Designing an antibody Fv against the DnaJ J domain

The target was the J domain of DnaJ, an Hsp70 co-chaperone, from Streptococcus thermophilus.

Target sequence: EYYDRLGLSKDASQDEIKRAYRKLSKKYHPDINKEPGAEEKYKEILEAYETLSDAQKRAAYDQYG

Starting Fv: VH: QVQLVQSGAEVKKPGASVKVSCKASGYSVELASIHWVRQAPGQGLEWMGRIRFLSGTTKYAPRLQDRVTMTRDTSTSTVYMELSSLRSEDTAVYYCARGDPGDPDSEYGLAYWGQGTTVTVSS VL: DVVMTQSPLSLPVTLGQPASISCKSSQSLLDSEGETYLNWFQQRPGQSPRRLIYKLSNRDSGVPDRFSGSGSGTDFTLKISRVEAEDVGVYYCMQSLQLPLTFGQGTRLEIK

This is the structural model for those sequences.
């Protein structure tokens, strides 16, 4: 699910994860995107990034989901 | 509109701890990251770490990770930076900073700075 | 960590003349989307730092157009076309591509 939120495969590198986060943040940041649901989408992207960008959290997520 | 207001100056003895506050205001504060940067007298700028308001998630500079703790209080829009086991070389002005609310890359941009808090560590 | 190296560290200039400050990074600050995560800050005596330039060449609001930023993936320049008395202070480059955020050592600009 987190990989899907960032549009990435499970094999994504840390650089790909950071790049995806910055791209999606630009699209959904509530200062730019005023549509209903943009803030919620941004929070989902941030949650995925916080887990996947940390090697230990990512390893745990990949094992336990 | 974006404003960061810090707590007042502190004088501490070696071995003590200091806790500096930073009250943030402005649009989208709950989605912001607050960074801490310090500057020793006559020296350059050193990034200490950052905390995300939404999650409370932190990242610390490796040099300081054993002594620094950042927390936030979402009800008061305030971030705290605590530095323990103080040494004379921790004497510095401590700044909080955040990105521009209208810039999607703002998490790392440091567009807005607090006024600084002088911490003096002396015996 | 990305190491940022500024030169010169001290820059005496004549009022009204141009000034140029160099900053080099130990690795490219260019991302795959073409953005360069290099920023410039000014710190006037006794004040907090103020961002002048973000993402290589974008001036912040209220920054005079005599300030300009340029560069490539690892070599960057801040130019002041005509130095004014109010420009006295220390200038820092900073990379914002990745954590930890890292600054150059600073360049002290003085009127001679």

The site was mostly helical. It comprised a basic stretch (K18, R19, R22), a loop (H29, P30, D31), and a surface where Y21, Y42, L46 and Y49 lay among charged residues such as K43, E50 and K57. Binder residues are labelled VH or VL, and unlabelled residues are the target's. Numbering is sequential along each chain. All structures and effects on binding were computed, not measured in experiments.

Each variant was compared with the parent sequence, the best design so far, and replaced it only by ranking better.

1. VH R52H, which altered a salt bridge partner of E50, came with VL S96R and L97G, where only the leucine had grazed the target, at K18. The variant ranked worse. It had no reliable pose, so a lost salt bridge is only a possible cause.

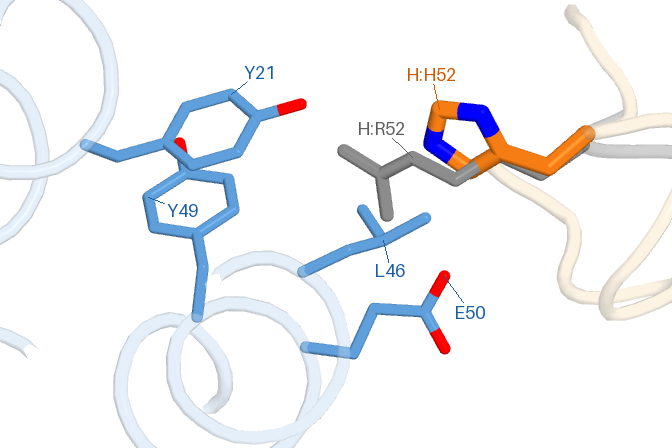
VH R52H overlaid on the parent's pose near Y21, L46, Y49 and E50, with the old side chain gray, the new orange and target residues blue. Only one of the repeated predictions is pictured each time, with dashes for its possible hydrogen bonds; the description keeps to bonds found in a majority of the models.

2. VH E107D shortened a side chain hydrogen-bonded to Y21, and VL L97E replaced the leucine beside K18. The pair was predicted to be helpful and was kept. VH D107 only brushed Y21 and Y49, but VL E97 made a salt bridge and backbone hydrogen bond with K18, perhaps outweighing repulsion from nearby D15.

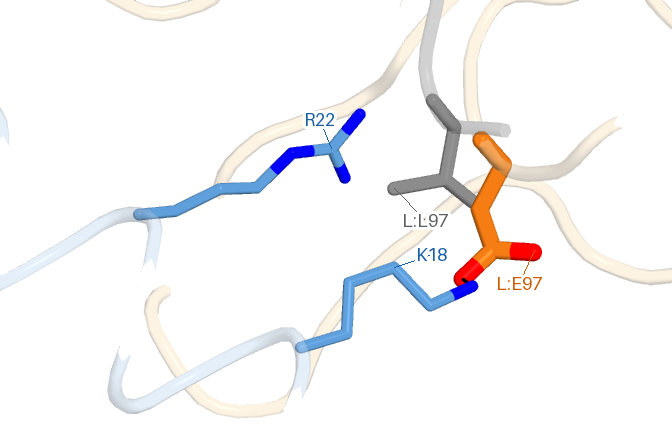
VL L97E beside K18 and R22.

3. VL Y37L removed a ring resting on R22, and VL E97L removed the acid paired with K18. This came out behind in the prediction. No dependable pose emerged, though disturbing two contacts with the basic helix at once may have been costly.

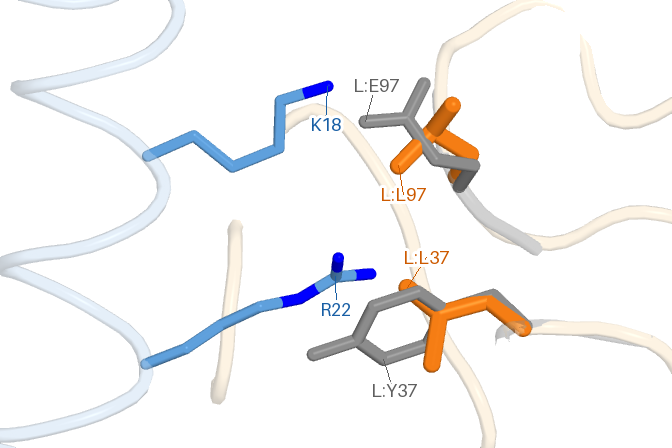
VL E97L and Y37L overlaid on the parent's pose near K18 and R22.

4. VH T57I removed a hydroxyl bonded to E50, while VH D107E and VL E97L restored the starting residues near Y21 and K18. By the model, the variant was less likely to bind. Its placement was uncertain, but undoing the earlier gain could explain the result.

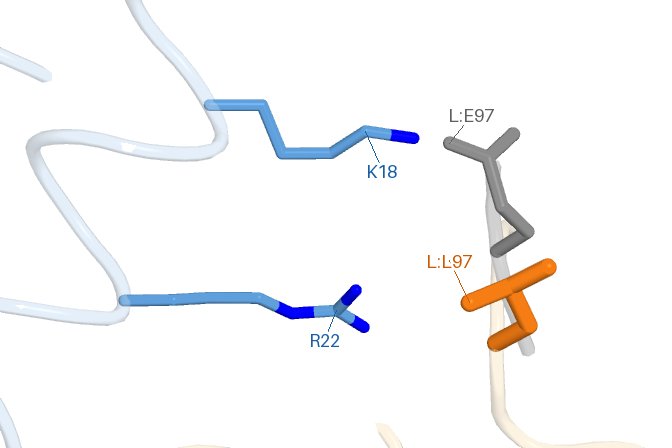
VL E97L with K18 and R22.

5. VH Y27R, T57K and D105Q changed residues contacting D31, E50 and R22, respectively. Together they were predicted to be harmless, and the parent sequence stayed. VH R27 gained a salt bridge to D31 as VH Q105 lost one to R22. VH K57 hydrogen-bonded to T51 but approached the target's own K57, so gains and losses plausibly cancelled.

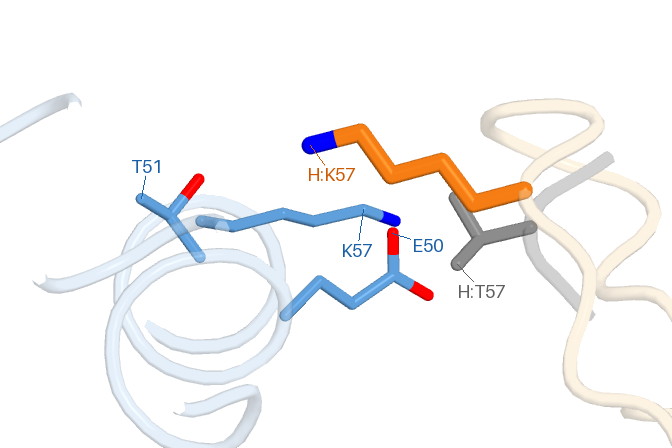
VH T57K among target E50, T51 and K57.

6. In CDR-L1, VL E33D, E35Y and Y37L replaced residues that had grazed K23, paired with K26 and leaned on R22. The variant ranked worse. VL D33 and VL D31 formed salt bridges to K26 and R22, but VL L37 disengaged and VL E97 lost K18. The new pairings apparently did not compensate.

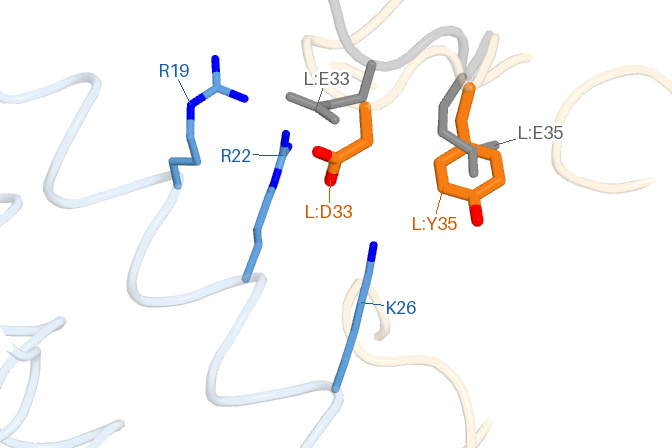
VL E33D and E35Y near R19, R22 and K26, with the parent overlaid on the new pose.

7. VH S28T, R52F and T57I altered a hydrogen bond partner of D31, an arginine lying against L46 and E50, and a threonine bonded to E50. The combination came out ahead in the prediction and became the parent sequence. VH F52 and VH I57 both covered E50, the latter also reaching K57. VH L31 gained L46, and VH S55 added a backbone hydrogen bond to E50. Charged side chains have nonpolar stems, which probably suited the hydrophobic replacements.

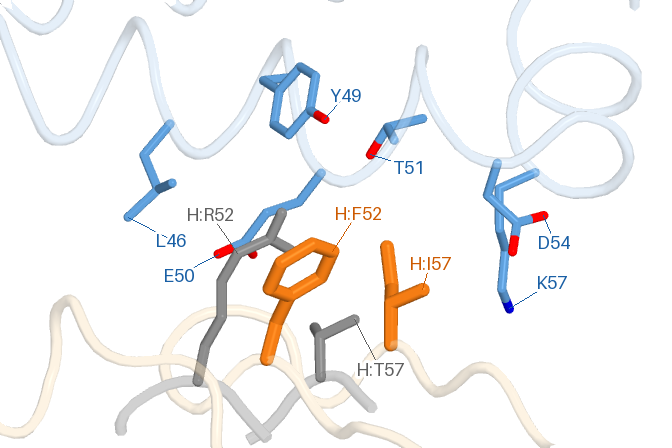
VH T57I and R52F with L46, Y49, E50 and K57.

8. VH S55K replaced the serine bonded to E50, VH G102L enlarged a glycine near D31, and VL Y37I removed a tyrosine bonded to R22. This ranked far worse, with no credible pose. Crowding at either small residue is a reasonable but unconfirmed explanation.

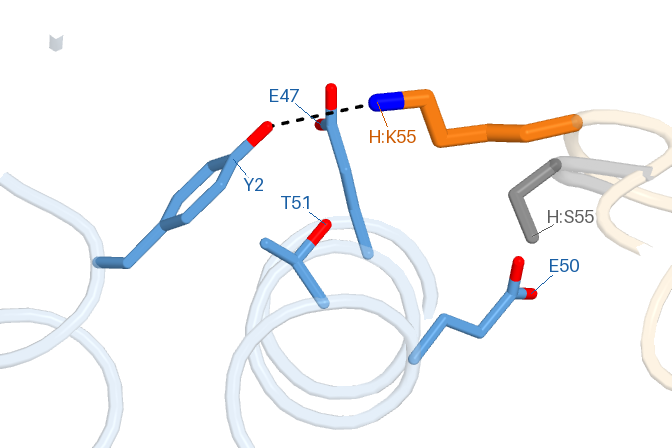
VH S55K near E47, E50 and T51.

9. VH I57V trimmed the side chain spanning E50 and K57, and VH P101V replaced a proline with a backbone hydrogen bond to H29. The pair was predicted to be harmful. VH V57 retained only K57, and VH V101 rested on D31 without the H29 bond. Either loss could have mattered.

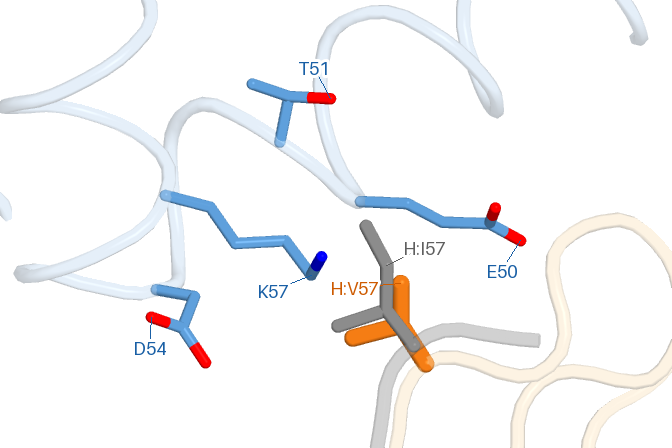
VH I57V beside E50, D54 and K57.

10. VH Y108N changed a hydrogen bond partner of Y49, and VL E97L removed an acid now bridging K18 and R22. The ranking was essentially unchanged, and neither was kept. VH N108 made no lasting contact, while VL L97 preserved the backbone bond to K18. Both old side chains seemed dispensable in this background.

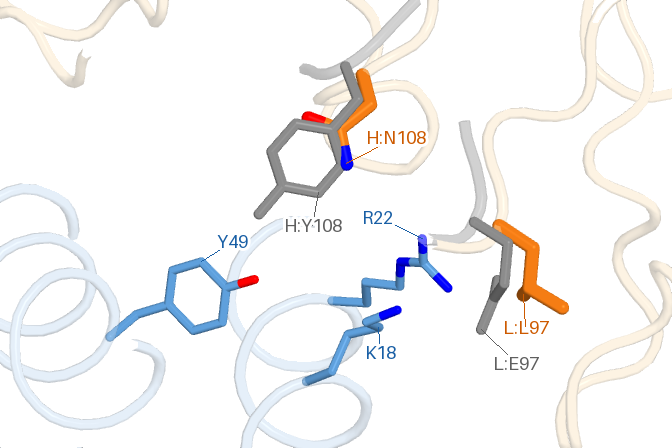
VL E97L and VH Y108N with K18, R22 and Y49.

11. VH S55D and I57V changed two residues holding E50, and VH G102S changed the glycine near D31. The model made this variant far less likely to bind and could not place it reliably. Aspartate might repel E50, although, as in variant 8, lack of room at VH 55 or 102 would also fit.

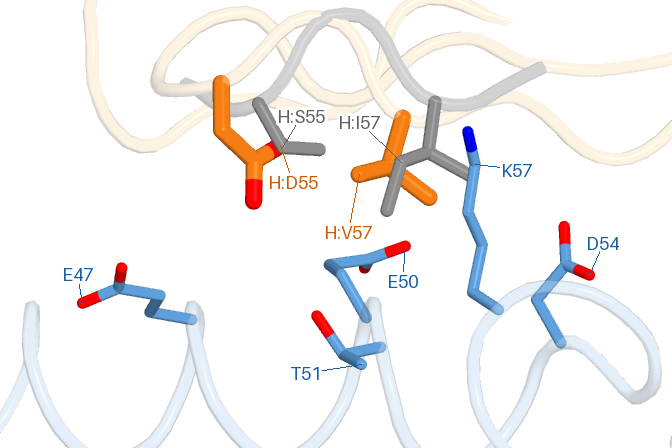
VH I57V and S55D near E47, E50 and K57.

12. VH F52Y added a hydroxyl to the ring on E50, and VL E33D shortened an acid skimming R19. They came out level in the prediction and were not adopted. VH Y52 still covered E50, suggesting that either ring served. VL D33 paired with R22 as VL E97 let go of it, apparently an even trade.

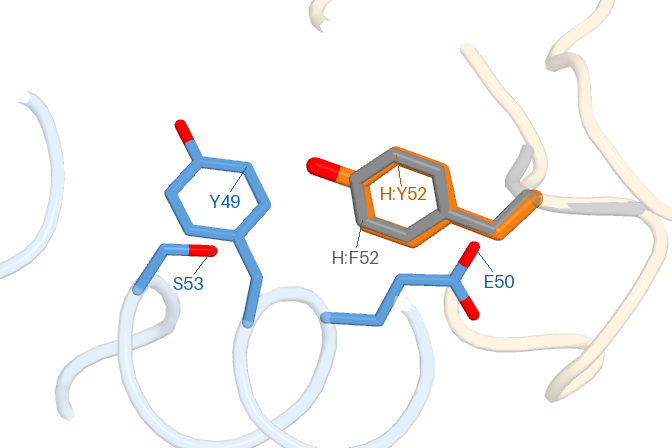
VH F52Y beside Y49, E50 and S53.

13. VH F52R and I57T reverted the two hydrophobic residues on E50, leaving VH T28 in place. The variant ranked worse. A salt bridge and hydrogen bond to E50 returned, but VH L31 lost L46 and VH S55 lost its backbone bond. This isolated the hydrophobic pair as useful, probably because it seated its neighbors better.

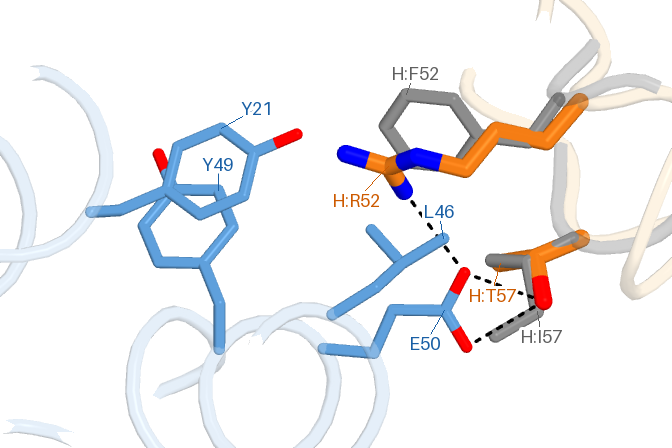
VH F52R and I57T near L46, Y49 and E50, with the parent overlaid on the new pose.

14. VH I57N made the contact with E50 and K57 polar, VL D31R reversed a charge paired with R22, and VL E33Y replaced the acid near R19. The set was predicted to be harmful. VL R31 paired with D15 and VL Y33 engaged R19 and R22, but VH N57 scarcely reached its partners. Poorer packing or the lost R22 salt bridge may have been responsible.

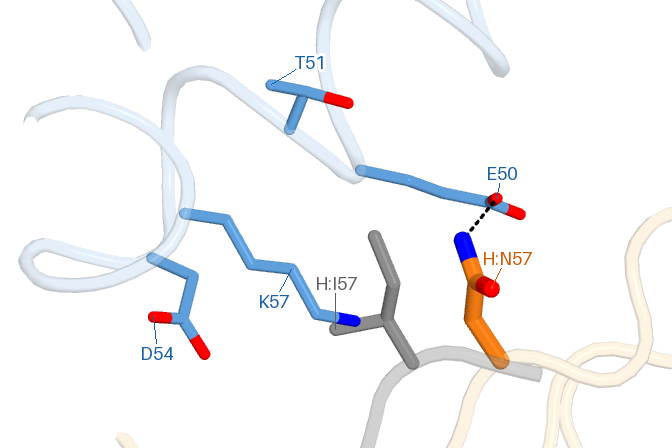
VH I57N with E50, D54 and K57.

15. VH I57E put an acid at the position touching E50 and K57, alongside VH P101S at the H29 contact and VL E35D near K26. This came out far behind in the prediction. VH E57 formed a salt bridge with K57 but left E50, VH S101 lost the H29 bond, and VL D35 remained peripheral. As in variant 9, weakening both VH contacts seemed costly.

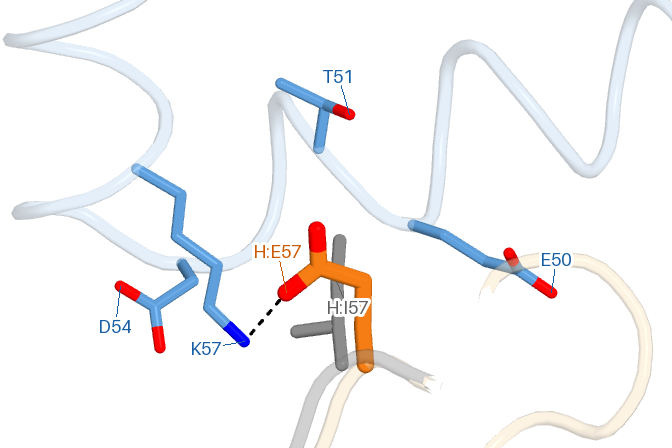
VH I57E near E50, D54 and K57.

16. VH F53V and VL N58E changed residues with no persistent target contact. The variant ranked better and was carried forward. Neither new residue engaged the target. Elsewhere, VH L31 gained E39, VH E30 was no longer close to that like charge, and VH I57 slipped off E50. Any benefit was presumably indirect.

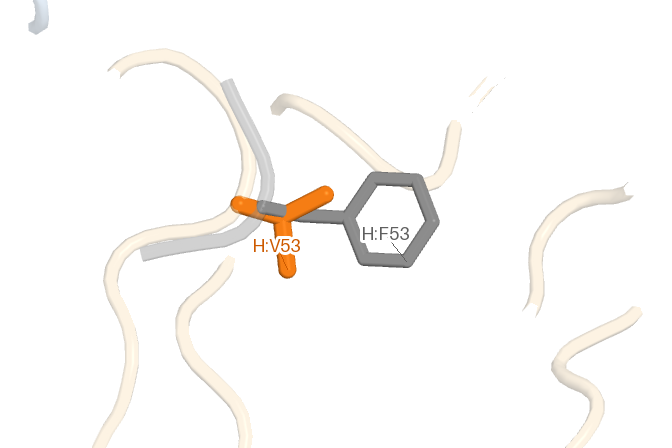
VH F53V, with no target residue near enough to draw.

17. VH V29F and VL E35N also replaced residues lacking stable contacts. By the model, this variant was more likely to bind, and it became the parent sequence. Both positions stayed off the target, and VH P101 gained packing against H29. The contacts do not clearly explain the gain.

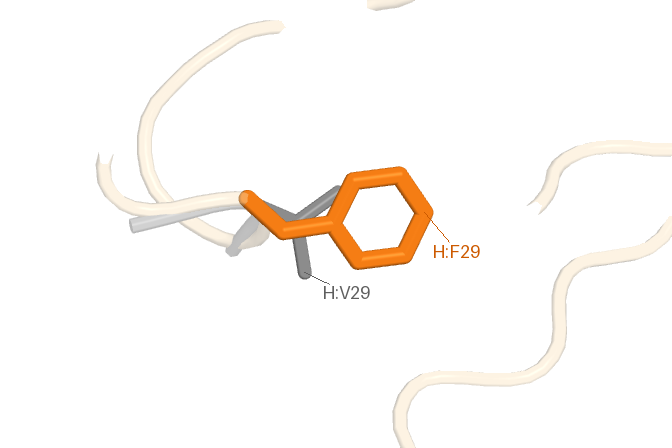
VH V29F, with no target residue in drawing range.

18. VH S106G and VL L56A changed noncontacting residues, while VL Y37L removed the tyrosine lying against and bonded to R22. The set was predicted to be helpful and was kept. VL L37 only grazed R22, but CDR-H3 shifted: VH G102 made a backbone hydrogen bond to Y21, and VH P104 moved from S25 and K26 onto Y21 and Y49. Added flexibility and room may have allowed this. VL Y37L had appeared in two losing variants, so context probably mattered.

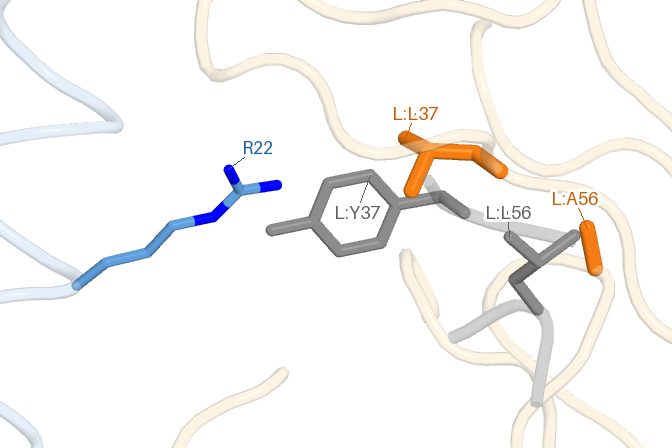
VL Y37L and L56A with R22.

Variant 18 was the best design overall, ranking far better than the start, with a confidently predicted interface. It carried VH S28T, V29F, R52F, F53V, T57I, S106G and E107D, plus VL E35N, Y37L, L56A, N58E and L97E.

Final Fv: VH: QVQLVQSGAEVKKPGASVKVSCKASGYTFELASIHWVRQAPGQGLEWMGRIFVLSGITKYAPRLQDRVTMTRDTSTSTVYMELSSLRSEDTAVYYCARGDPGDPDGDYGLAYWGQGTTVTVSS VL: DVVMTQSPLSLPVTLGQPASISCKSSQSLLDSEGNTLLNWFQQRPGQSPRRLIYKASERDSGVPDRFSGSGSGTDFTLKISRVEAEDVGVYYCMQSEQLPLTFGQGTRLEIK

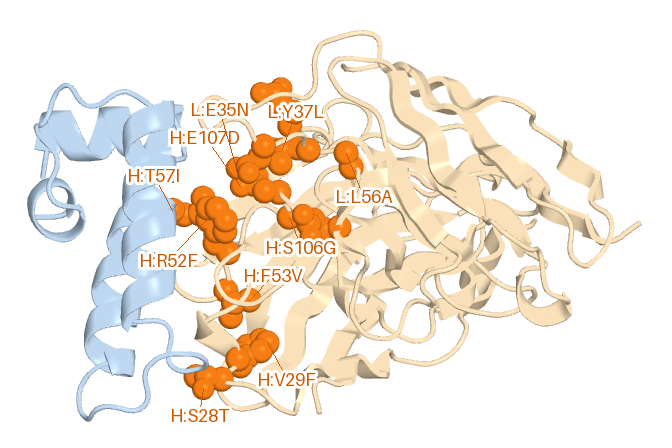
The final complex, with the target pale blue, the binder pale orange and side chains differing from the start as orange spheres.

For this target, the predictions favored hydrophobic packing along the helix bearing E50: leucines at VH 31 and 54 around Y42, K43 and L46, an aromatic ring at VH 52, and isoleucine at VH 57 reaching K57, with a small serine at VH 55 hydrogen-bonding to E50. In CDR-H3, they favored prolines at VH 101 and 104 and glycine at VH 102, fitted against H29, D31, Y21 and Y49. The basic helix was best met by acids, with VH D105, VH D107, VL D31 and VL E33 supplying the final salt bridges to K18 and R22.

The predictions disfavored variants that put charge at VH 55, enlarged VH G102, replaced VH P101, or swapped VH I57 for something smaller or polar, although all these mutations came in combinations. An extra salt bridge was no guarantee of a better ranking, whereas mutations just outside the contact surface repeatedly featured in predicted gains.